# Mutating a minibinder against a putative pterin-4-alpha-carbinolamine dehydratase

The starting design is a 93-residue minibinder that lays a helix and a strand against its target, a putative pterin-4-alpha-carbinolamine dehydratase from Chlorobiales. All structures and outcomes here are computed predictions, not laboratory measurements.

Target: MKTPLLSDSEIQQQLASLNGWTINGTVLEKKFSFVYKQGEPSPFMRGLFLVERIASLAEAADHHPDITLTYPAVTVQLTTHDSGGLTEKDFALAKRIDLIG

Starting design: SRSTLEDLRLLLYGIASAIRESLLEFVRENKERPAPNPIVVPDREGEEVEIRVDSASFEVDGDVASVRIRHRGFVFEARKDGDRAEIRLSKRN

Predicted starting complex, target first:
Amino acid sequence: MKTPLLSDSEIQQQLASLNGWTINGTVLEKKFSFVYKQGEPSPFMRGLFLVERIASLAEAADHHPDITLTYPAVTVQLTTHDSGGLTEKDFALAKRIDLIG
Amino acid sequence: SRSTLEDLRLLLYGIASAIRESLLEFVRENKERPAPNPIVVPDREGEEVEIRVDSASFEVDGDVASVRIRHRGFVFEARKDGDRAEIRLSKRN
């Protein structure tokens, strides 16, 4: 059973409620950039912590992004491979990721 | 036995630590032997932990080091080329 693809209008509505996500073809993507701040963990460690938290959310949702850690940034890419595009699963996980804060 | 999520956390920390320390040295120490399994990485306390994975490969080409690990549907890929480093985590079911 495949999750239905979202229409273009549904995608735009969902995207408007997100912070900093873009669409590249059939992929919903966000880049999280870190800068050195005295008194905080290094950008390397902050990126690693983010990847760990996203992986935990993905396991709970049984829906997994591609995650790329390139010092000092984390890029998260979401799509629903079985459906061939963007579905409610992609946007639901993106919303939860935005709440990590 | 550890859950998949705990194994992922340990692999992420261990690979990320290797990138920070010297991925090239880590790969060179491992490429001249059969790919290690279990993989041994330090945890946050500095204790060595063993992680049995589905497969691992280590490659060195000049000063470029790369690692690919498959574990319970996850693919970890790490590459360091000079000052550029990348870790990619994906899952394919």

The binder's first helix covers a largely hydrophobic target surface that includes Phe44, Met45, Leu48 and Val51. In the binder's sixth strand, Ile87 and Leu89 form backbone hydrogen bonds with target Leu69 and Ile67, respectively. Binder Arg88 and Arg92 form salt bridges with target Asp66. Each round mutates the best design so far, called the working design.

## Round 1: R20I/R88W

Binder Arg20 rests against target Phe44, and Arg88 pairs with target Asp66. Should we expect R20I/R88W to leave binding intact, or change it?

Predicted binding changes for the worse, so the starting design stays. Ile20 reaches target Phe44 and Met45, but Trp88 only grazes the target strand. The lost salt bridge may contribute, although neither mutation is tested alone.

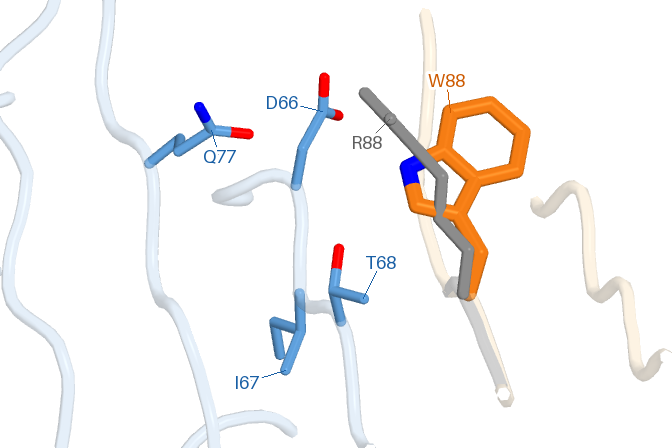
R88W beside target Asp66, Ile67 and Thr68, with the old side chain gray, the new one orange and target residues blue. In every panel, a dashed line is a polar contact in that particular model; the discussion ignores those that don't recur across predictions.

## Round 2: R88P

Binder Arg88, the partner of target Asp66, lies between the strand's hydrogen-bonding residues. How does R88P compare with the working design?

It probably underperforms by a wide margin and is dropped. No reliable pose emerges. Proline lacks an amide hydrogen and restricts the backbone, so it likely disrupts strand pairing as well as removing the charge.

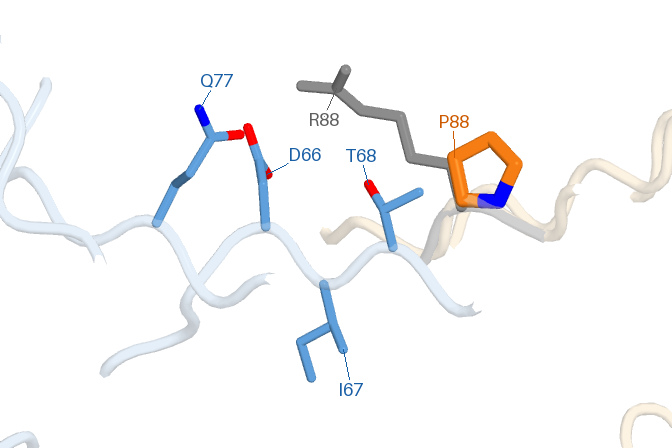
R88P beside target Asp66, Ile67 and Thr68.

## Round 3: R9M/A85V

Binder Arg9, in the first helix, touches target Glu52, while Ala85, in the sixth strand, skims target Leu69, Thr70 and Tyr71. Does R9M/A85V retain less affinity than the working design?

No, predicted affinity is about the same, and the pair is not adopted. Met9 adds target Ala55 and Val85 reaches target Phe44, but these hydrophobic contacts bring no evident net benefit.

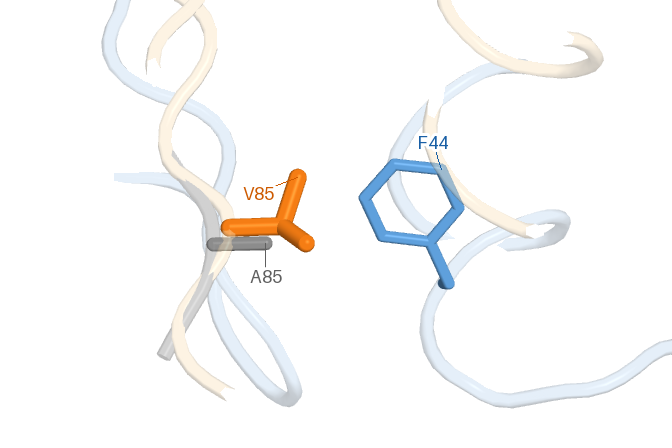
A85V beside target Phe44.

## Round 4: F74Y/K91T

Binder Phe74, in the fifth strand, lies against target Glu59 and His64, and Lys91 also meets that histidine. Should we expect F74Y/K91T to alter binding?

Yes, predicted binding worsens, and both mutations are dropped. Tyr74 hydrogen-bonds to both target residues and Thr91 keeps the histidine contact, but binder Arg92 loses its salt bridge. The new hydrogen bonds may not repay that loss and the cost of stripping water from polar groups.

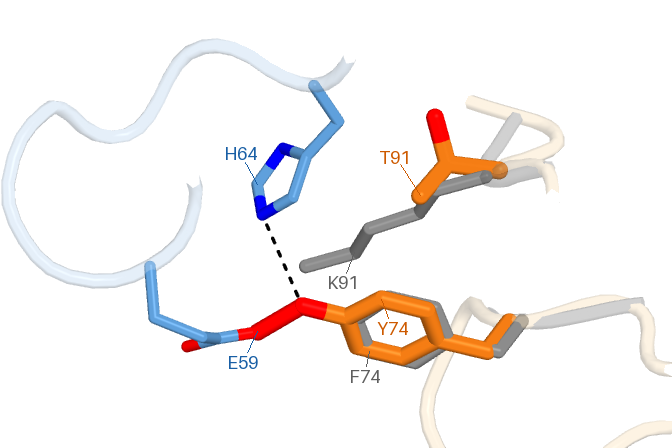
F74Y/K91T beside target Glu59 and His64.

## Round 5: R9N/R20E

Binder Arg9 and Arg20 touch target Glu52 and Phe44, respectively. How does R9N/R20E fare against the working design?

It probably outperforms it, and becomes the new working design. Asn9 still meets target Glu52. Glu20 lies against target Phe44 and Met45 and hydrogen-bonds to Ser42, while binder Ile87 also gains contact with that phenylalanine. Glutamate plausibly suits this rim, with its carbons on the hydrophobic patch and its tip at the serine, but the gain belongs to the pair.

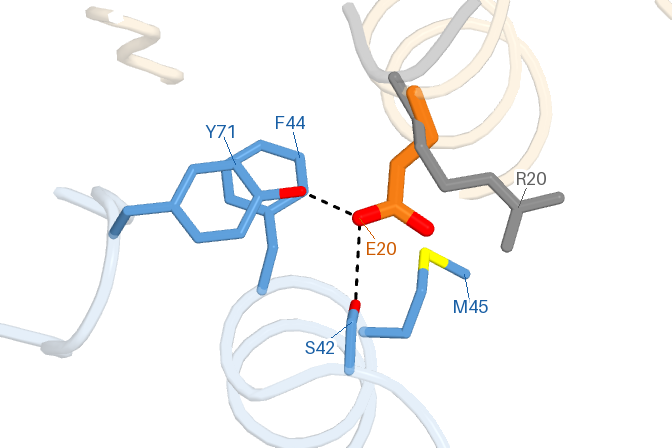
R20E beside target Ser42, Phe44 and Met45.

## Round 6: N9R/R44P

Binder Asn9 touches target Glu52, which now forms a salt bridge with Arg44 in a binder loop. Should N9R/R44P leave binding intact?

No, binding is predicted to weaken, and the pair is discarded. Arg9 keeps the glutamate contact, but Pro44 makes no lasting contact with the target. The missing salt bridge or a stiffened loop could be responsible, as could the return of Arg9.

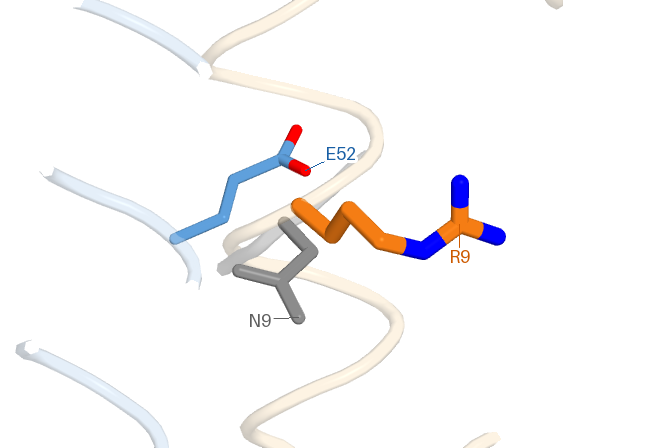
N9R beside target Glu52.

## Round 7: L5F/A16P/R88K

Binder Leu5 meets target Ala55, Ser56 and Glu59; Ala16 meets target Phe44 and Leu48; and Arg88 now leans on target Thr68. Does L5F/A16P/R88K retain less affinity?

Yes, far less is predicted, and the working design stands. Lys88 keeps its threonine contact, but Phe5 loses target Glu59, Pro16 loses target Leu48, and binder Tyr13 and Ile19 lose hydrophobic contacts. Proline distorting the first helix is a likely explanation, though it is not isolated.

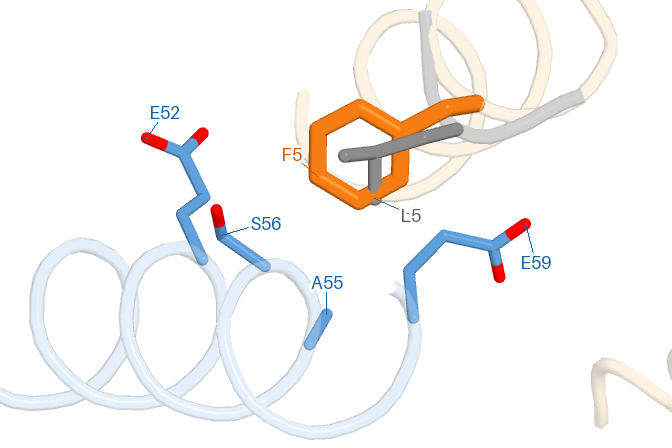
L5F beside target Ala55, Ser56 and Glu59.

## Round 8: E20I/I87W/L89M

Binder Glu20 hydrogen-bonds to target Ser42. Binder Ile87 and Leu89 pair with the target strand, the isoleucine also touching target Phe44. How does E20I/I87W/L89M compare with the working design?

It probably underperforms and is set aside. The backbone hydrogen bonds survive, but Ile20 cannot bond to the serine, and Trp87 trades target Phe44 for Val51. Both the lost polar contact and the added bulk may matter.

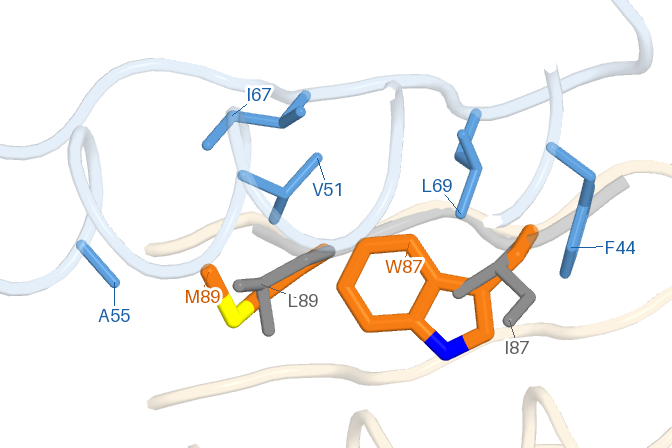
I87W/L89M beside target Phe44, Val51, Ile67 and Leu69.

## Round 9: L12F/R88L

Binder Leu12 nestles against target Leu48 and Val51, and Arg88 against target Thr68. Should we expect L12F/R88L to preserve binding, or change it?

Predicted binding becomes much worse, so neither is kept. Phe12 has the same partners, while Leu88 scarcely reaches the target strand. The contacts hardly explain so large a drop, although a rigid ring may fit poorly where leucine sat.

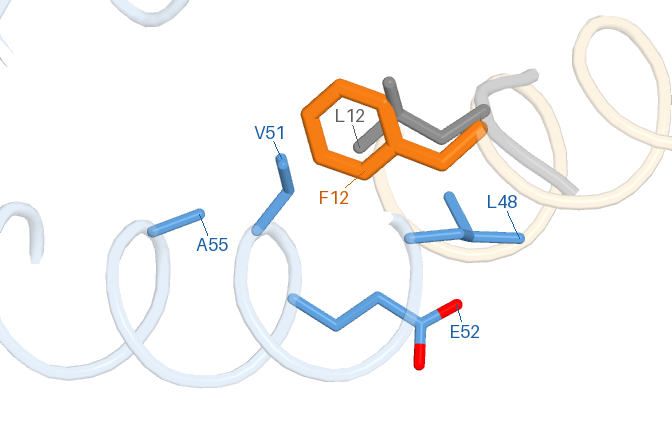
L12F beside target Leu48 and Val51.

## Round 10: R44E

Binder Arg44 forms a salt bridge with target Glu52. Does R44E retain less affinity than the working design?

Yes, it is predicted to retain less, and arginine stays. Glu44 finds no stable partner, plausibly because a like charge replaces an opposite one. Proline also lost this bridge in round 6, which supports its value.

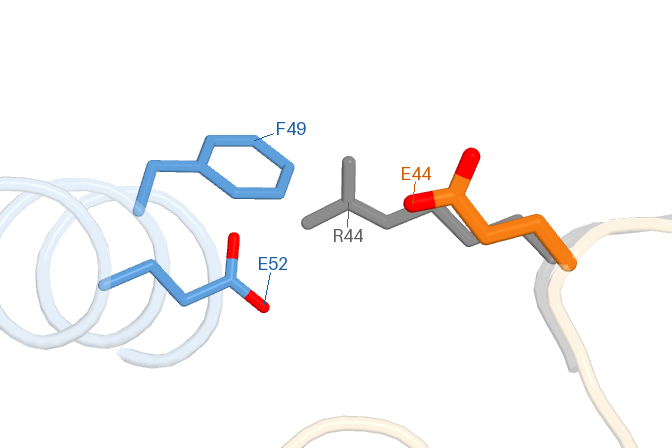
R44E beside target Phe49 and Glu52.

## Round 11: A16L/E20Q/K91S

Binder Ala16 and Glu20 sit on the patch around target Phe44, while Lys91 touches target His64. How does A16L/E20Q/K91S measure up to the working design?

It probably falls far short and is dropped. The pose is too uncertain for contacts to be read. Leucine may crowd a space that suits alanine, but the other mutations could also contribute.

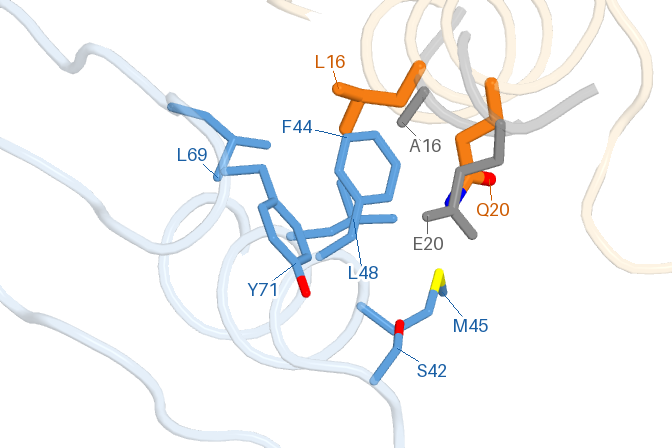
A16L/E20Q beside target Ser42, Phe44, Met45 and Leu48.

## Round 12: F74A/A85L/K91Q

Binder Phe74 and Lys91 both contact target His64, and Ala85 brushes target Phe44 and Tyr71. Should we expect F74A/A85L/K91Q to change binding?

Yes, it is predicted to weaken greatly, and the working design stays. Leu85 reaches target Phe44 and Gln91 keeps the histidine contact, but Ala74 loses it. Binder Arg92 switches from target Asp66 to Asp82. Removing the ring may leave a gap that the new contacts cannot offset.

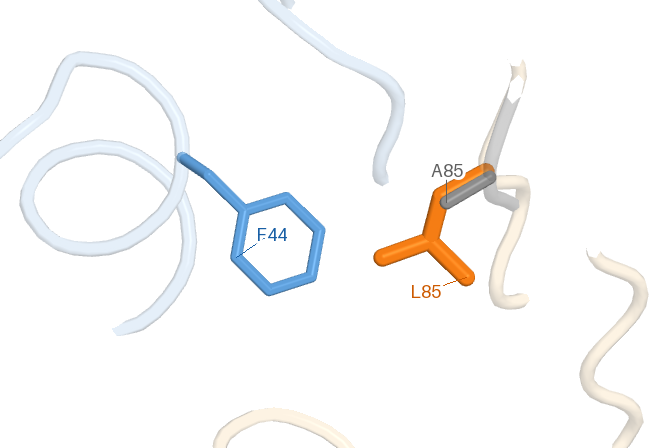
A85L beside target Phe44.

## Round 13: L12Y/I19E/F74I

Binder Leu12 touches target Leu48 and Val51, Ile19 in the same helix touches target Phe44, and Phe74 touches target His64. Does L12Y/I19E/F74I retain less affinity?

Yes, its predicted affinity is far lower, and it is discarded. Tyr12 keeps leucine's partners, but Glu19 disengages, Ile74 merely grazes target Glu59, and binder Glu20 loses its hydrogen bond. A charge beside the hydrophobic patch is probably costly, and a ring at position 12 again accompanies a large drop.

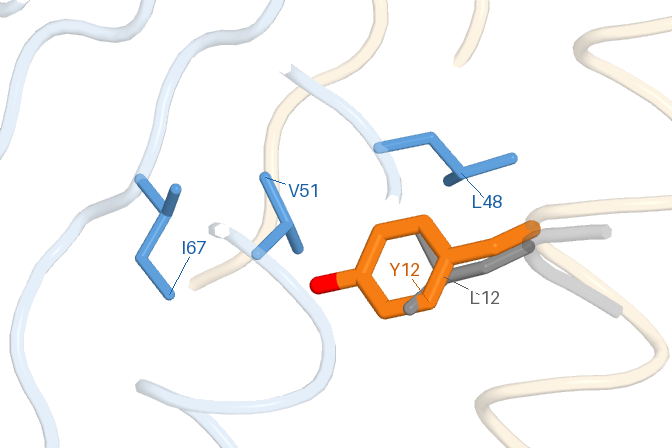
L12Y beside target Leu48, Val51 and Ile67.

## Round 14: Y13Q/F74M

Binder Tyr13, in the first helix, covers target Met45 and Leu48, while Phe74 meets target His64. How does Y13Q/F74M compare with the working design?

It probably matches it, and is not carried forward. Gln13 makes only glancing contact, while Met74 holds on to the histidine. This suggests that the tyrosine is dispensable and that methionine can stand in for phenylalanine, although opposing effects could be cancelling.

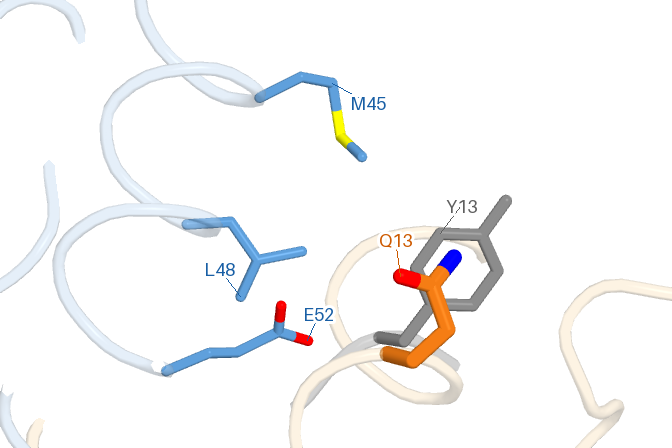
Y13Q beside target Met45, Leu48 and Glu52.

## Round 15: E86P

Binder Glu86, in the sixth strand, lies across target Thr68 and Thr70. Should E86P leave binding intact, or change it?

Predicted binding changes for the worse, so glutamate stays. Pro86 hardly touches either threonine, and binder Arg92 moves from target Asp66 to Asp82. As at position 88, proline probably strains the paired strand while removing side-chain contacts.

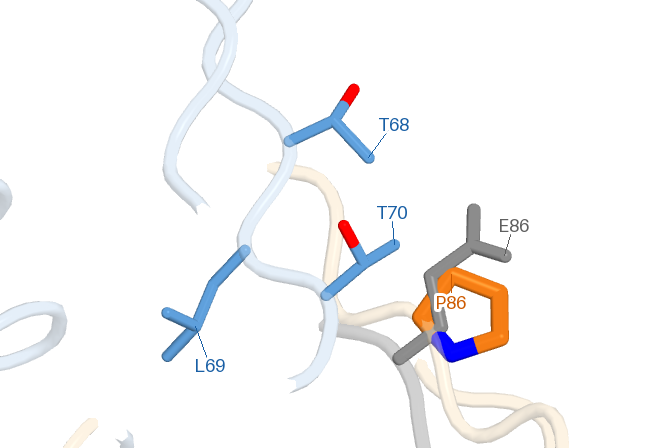
E86P beside target Thr68, Leu69 and Thr70.

## Round 16: P36G

Binder Pro36 sits in a loop and has no persistent contact with the target. Does P36G retain less affinity than the working design?

No, it is predicted to hold more, and becomes the working design. Gly36 does not engage the target either, so contacts do not explain the gain. A more flexible loop might let the binder's fold settle better.

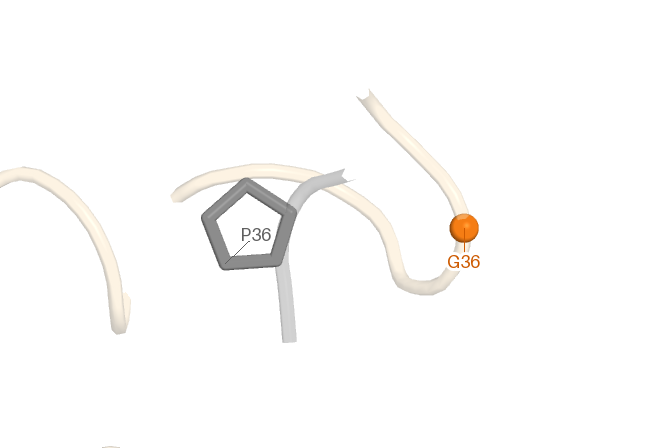
P36G, with the old binder laid onto the new pose and no target residue near enough to draw.

## Round 17: L23F/L24Q/A85P

Binder Leu23 and Leu24, in the second helix, have no regular target partners, while Ala85 skims target Leu69, Thr70 and Tyr71. How does L23F/L24Q/A85P fare against the working design?

It probably outperforms it, and all three mutations are kept. Pro85 settles against target Phe44 and Tyr71, while Phe23 and Gln24 stay off the interface. Proline often sits well against aromatic rings, and here it may be far enough from the backbone hydrogen bonds to spare them. The helix mutations could also help through the fold.

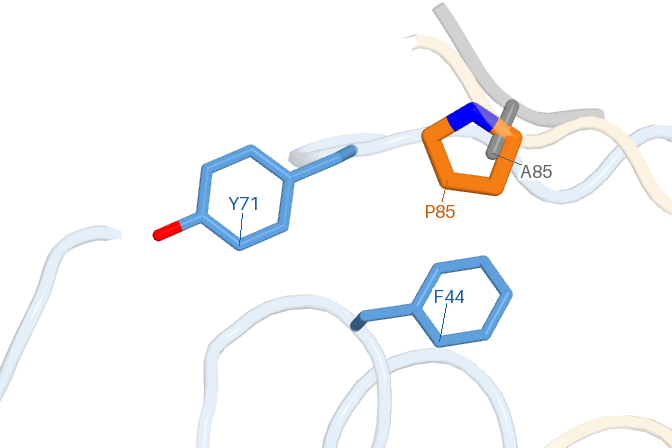
A85P beside target Phe44 and Tyr71.

## The design with R9N/R20E/L23F/L24Q/P36G/A85P

The best design overall combines rounds 5, 16 and 17. It is predicted to bind far better than the start, with a confidently modelled interface.

Final design: SRSTLEDLNLLLYGIASAIEESFQEFVRENKERPAGNPIVVPDREGEEVEIRVDSASFEVDGDVASVRIRHRGFVFEARKDGDRPEIRLSKRN

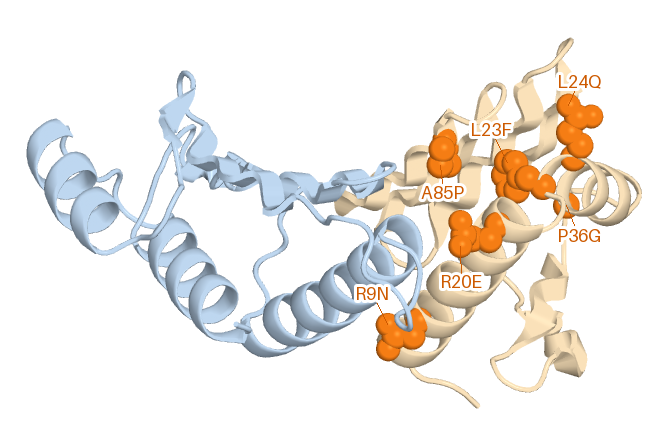
The final complex, with the target pale blue, the binder pale orange and side chains that differ from the start as orange spheres.

## What this target wants from a binder

The predictions favor a regular strand in which binder Ile87 and Leu89 pair with target Leu69 and Ile67, while binder Glu86 lies across target Thr68 and Thr70. They also favor close-fitting nonpolar residues over target Phe44, Met45, Leu48 and Val51: leucine at binder position 12, alanine at 16 and isoleucine at 19, with proline at 85 reaching target Phe44 and Tyr71. Position 13 appears more forgiving.

Around this core, the favored designs have Glu20 bonding to target Ser42, phenylalanine or methionine at 74 against target His64, arginine at 44 near target Glu52, and arginines at 88 and 92 near target Asp66. Glycine is preferred to proline at 36, away from the interface.

The clearest changes to avoid are proline at binder positions 86 or 88 and charge reversal at 44. Aromatic rings at 12, proline or leucine at 16, glutamate at 19, isoleucine at 20, tryptophan at 87, and alanine, isoleucine or tyrosine at 74 also fare poorly in the predictions, though each is seen only alongside other mutations.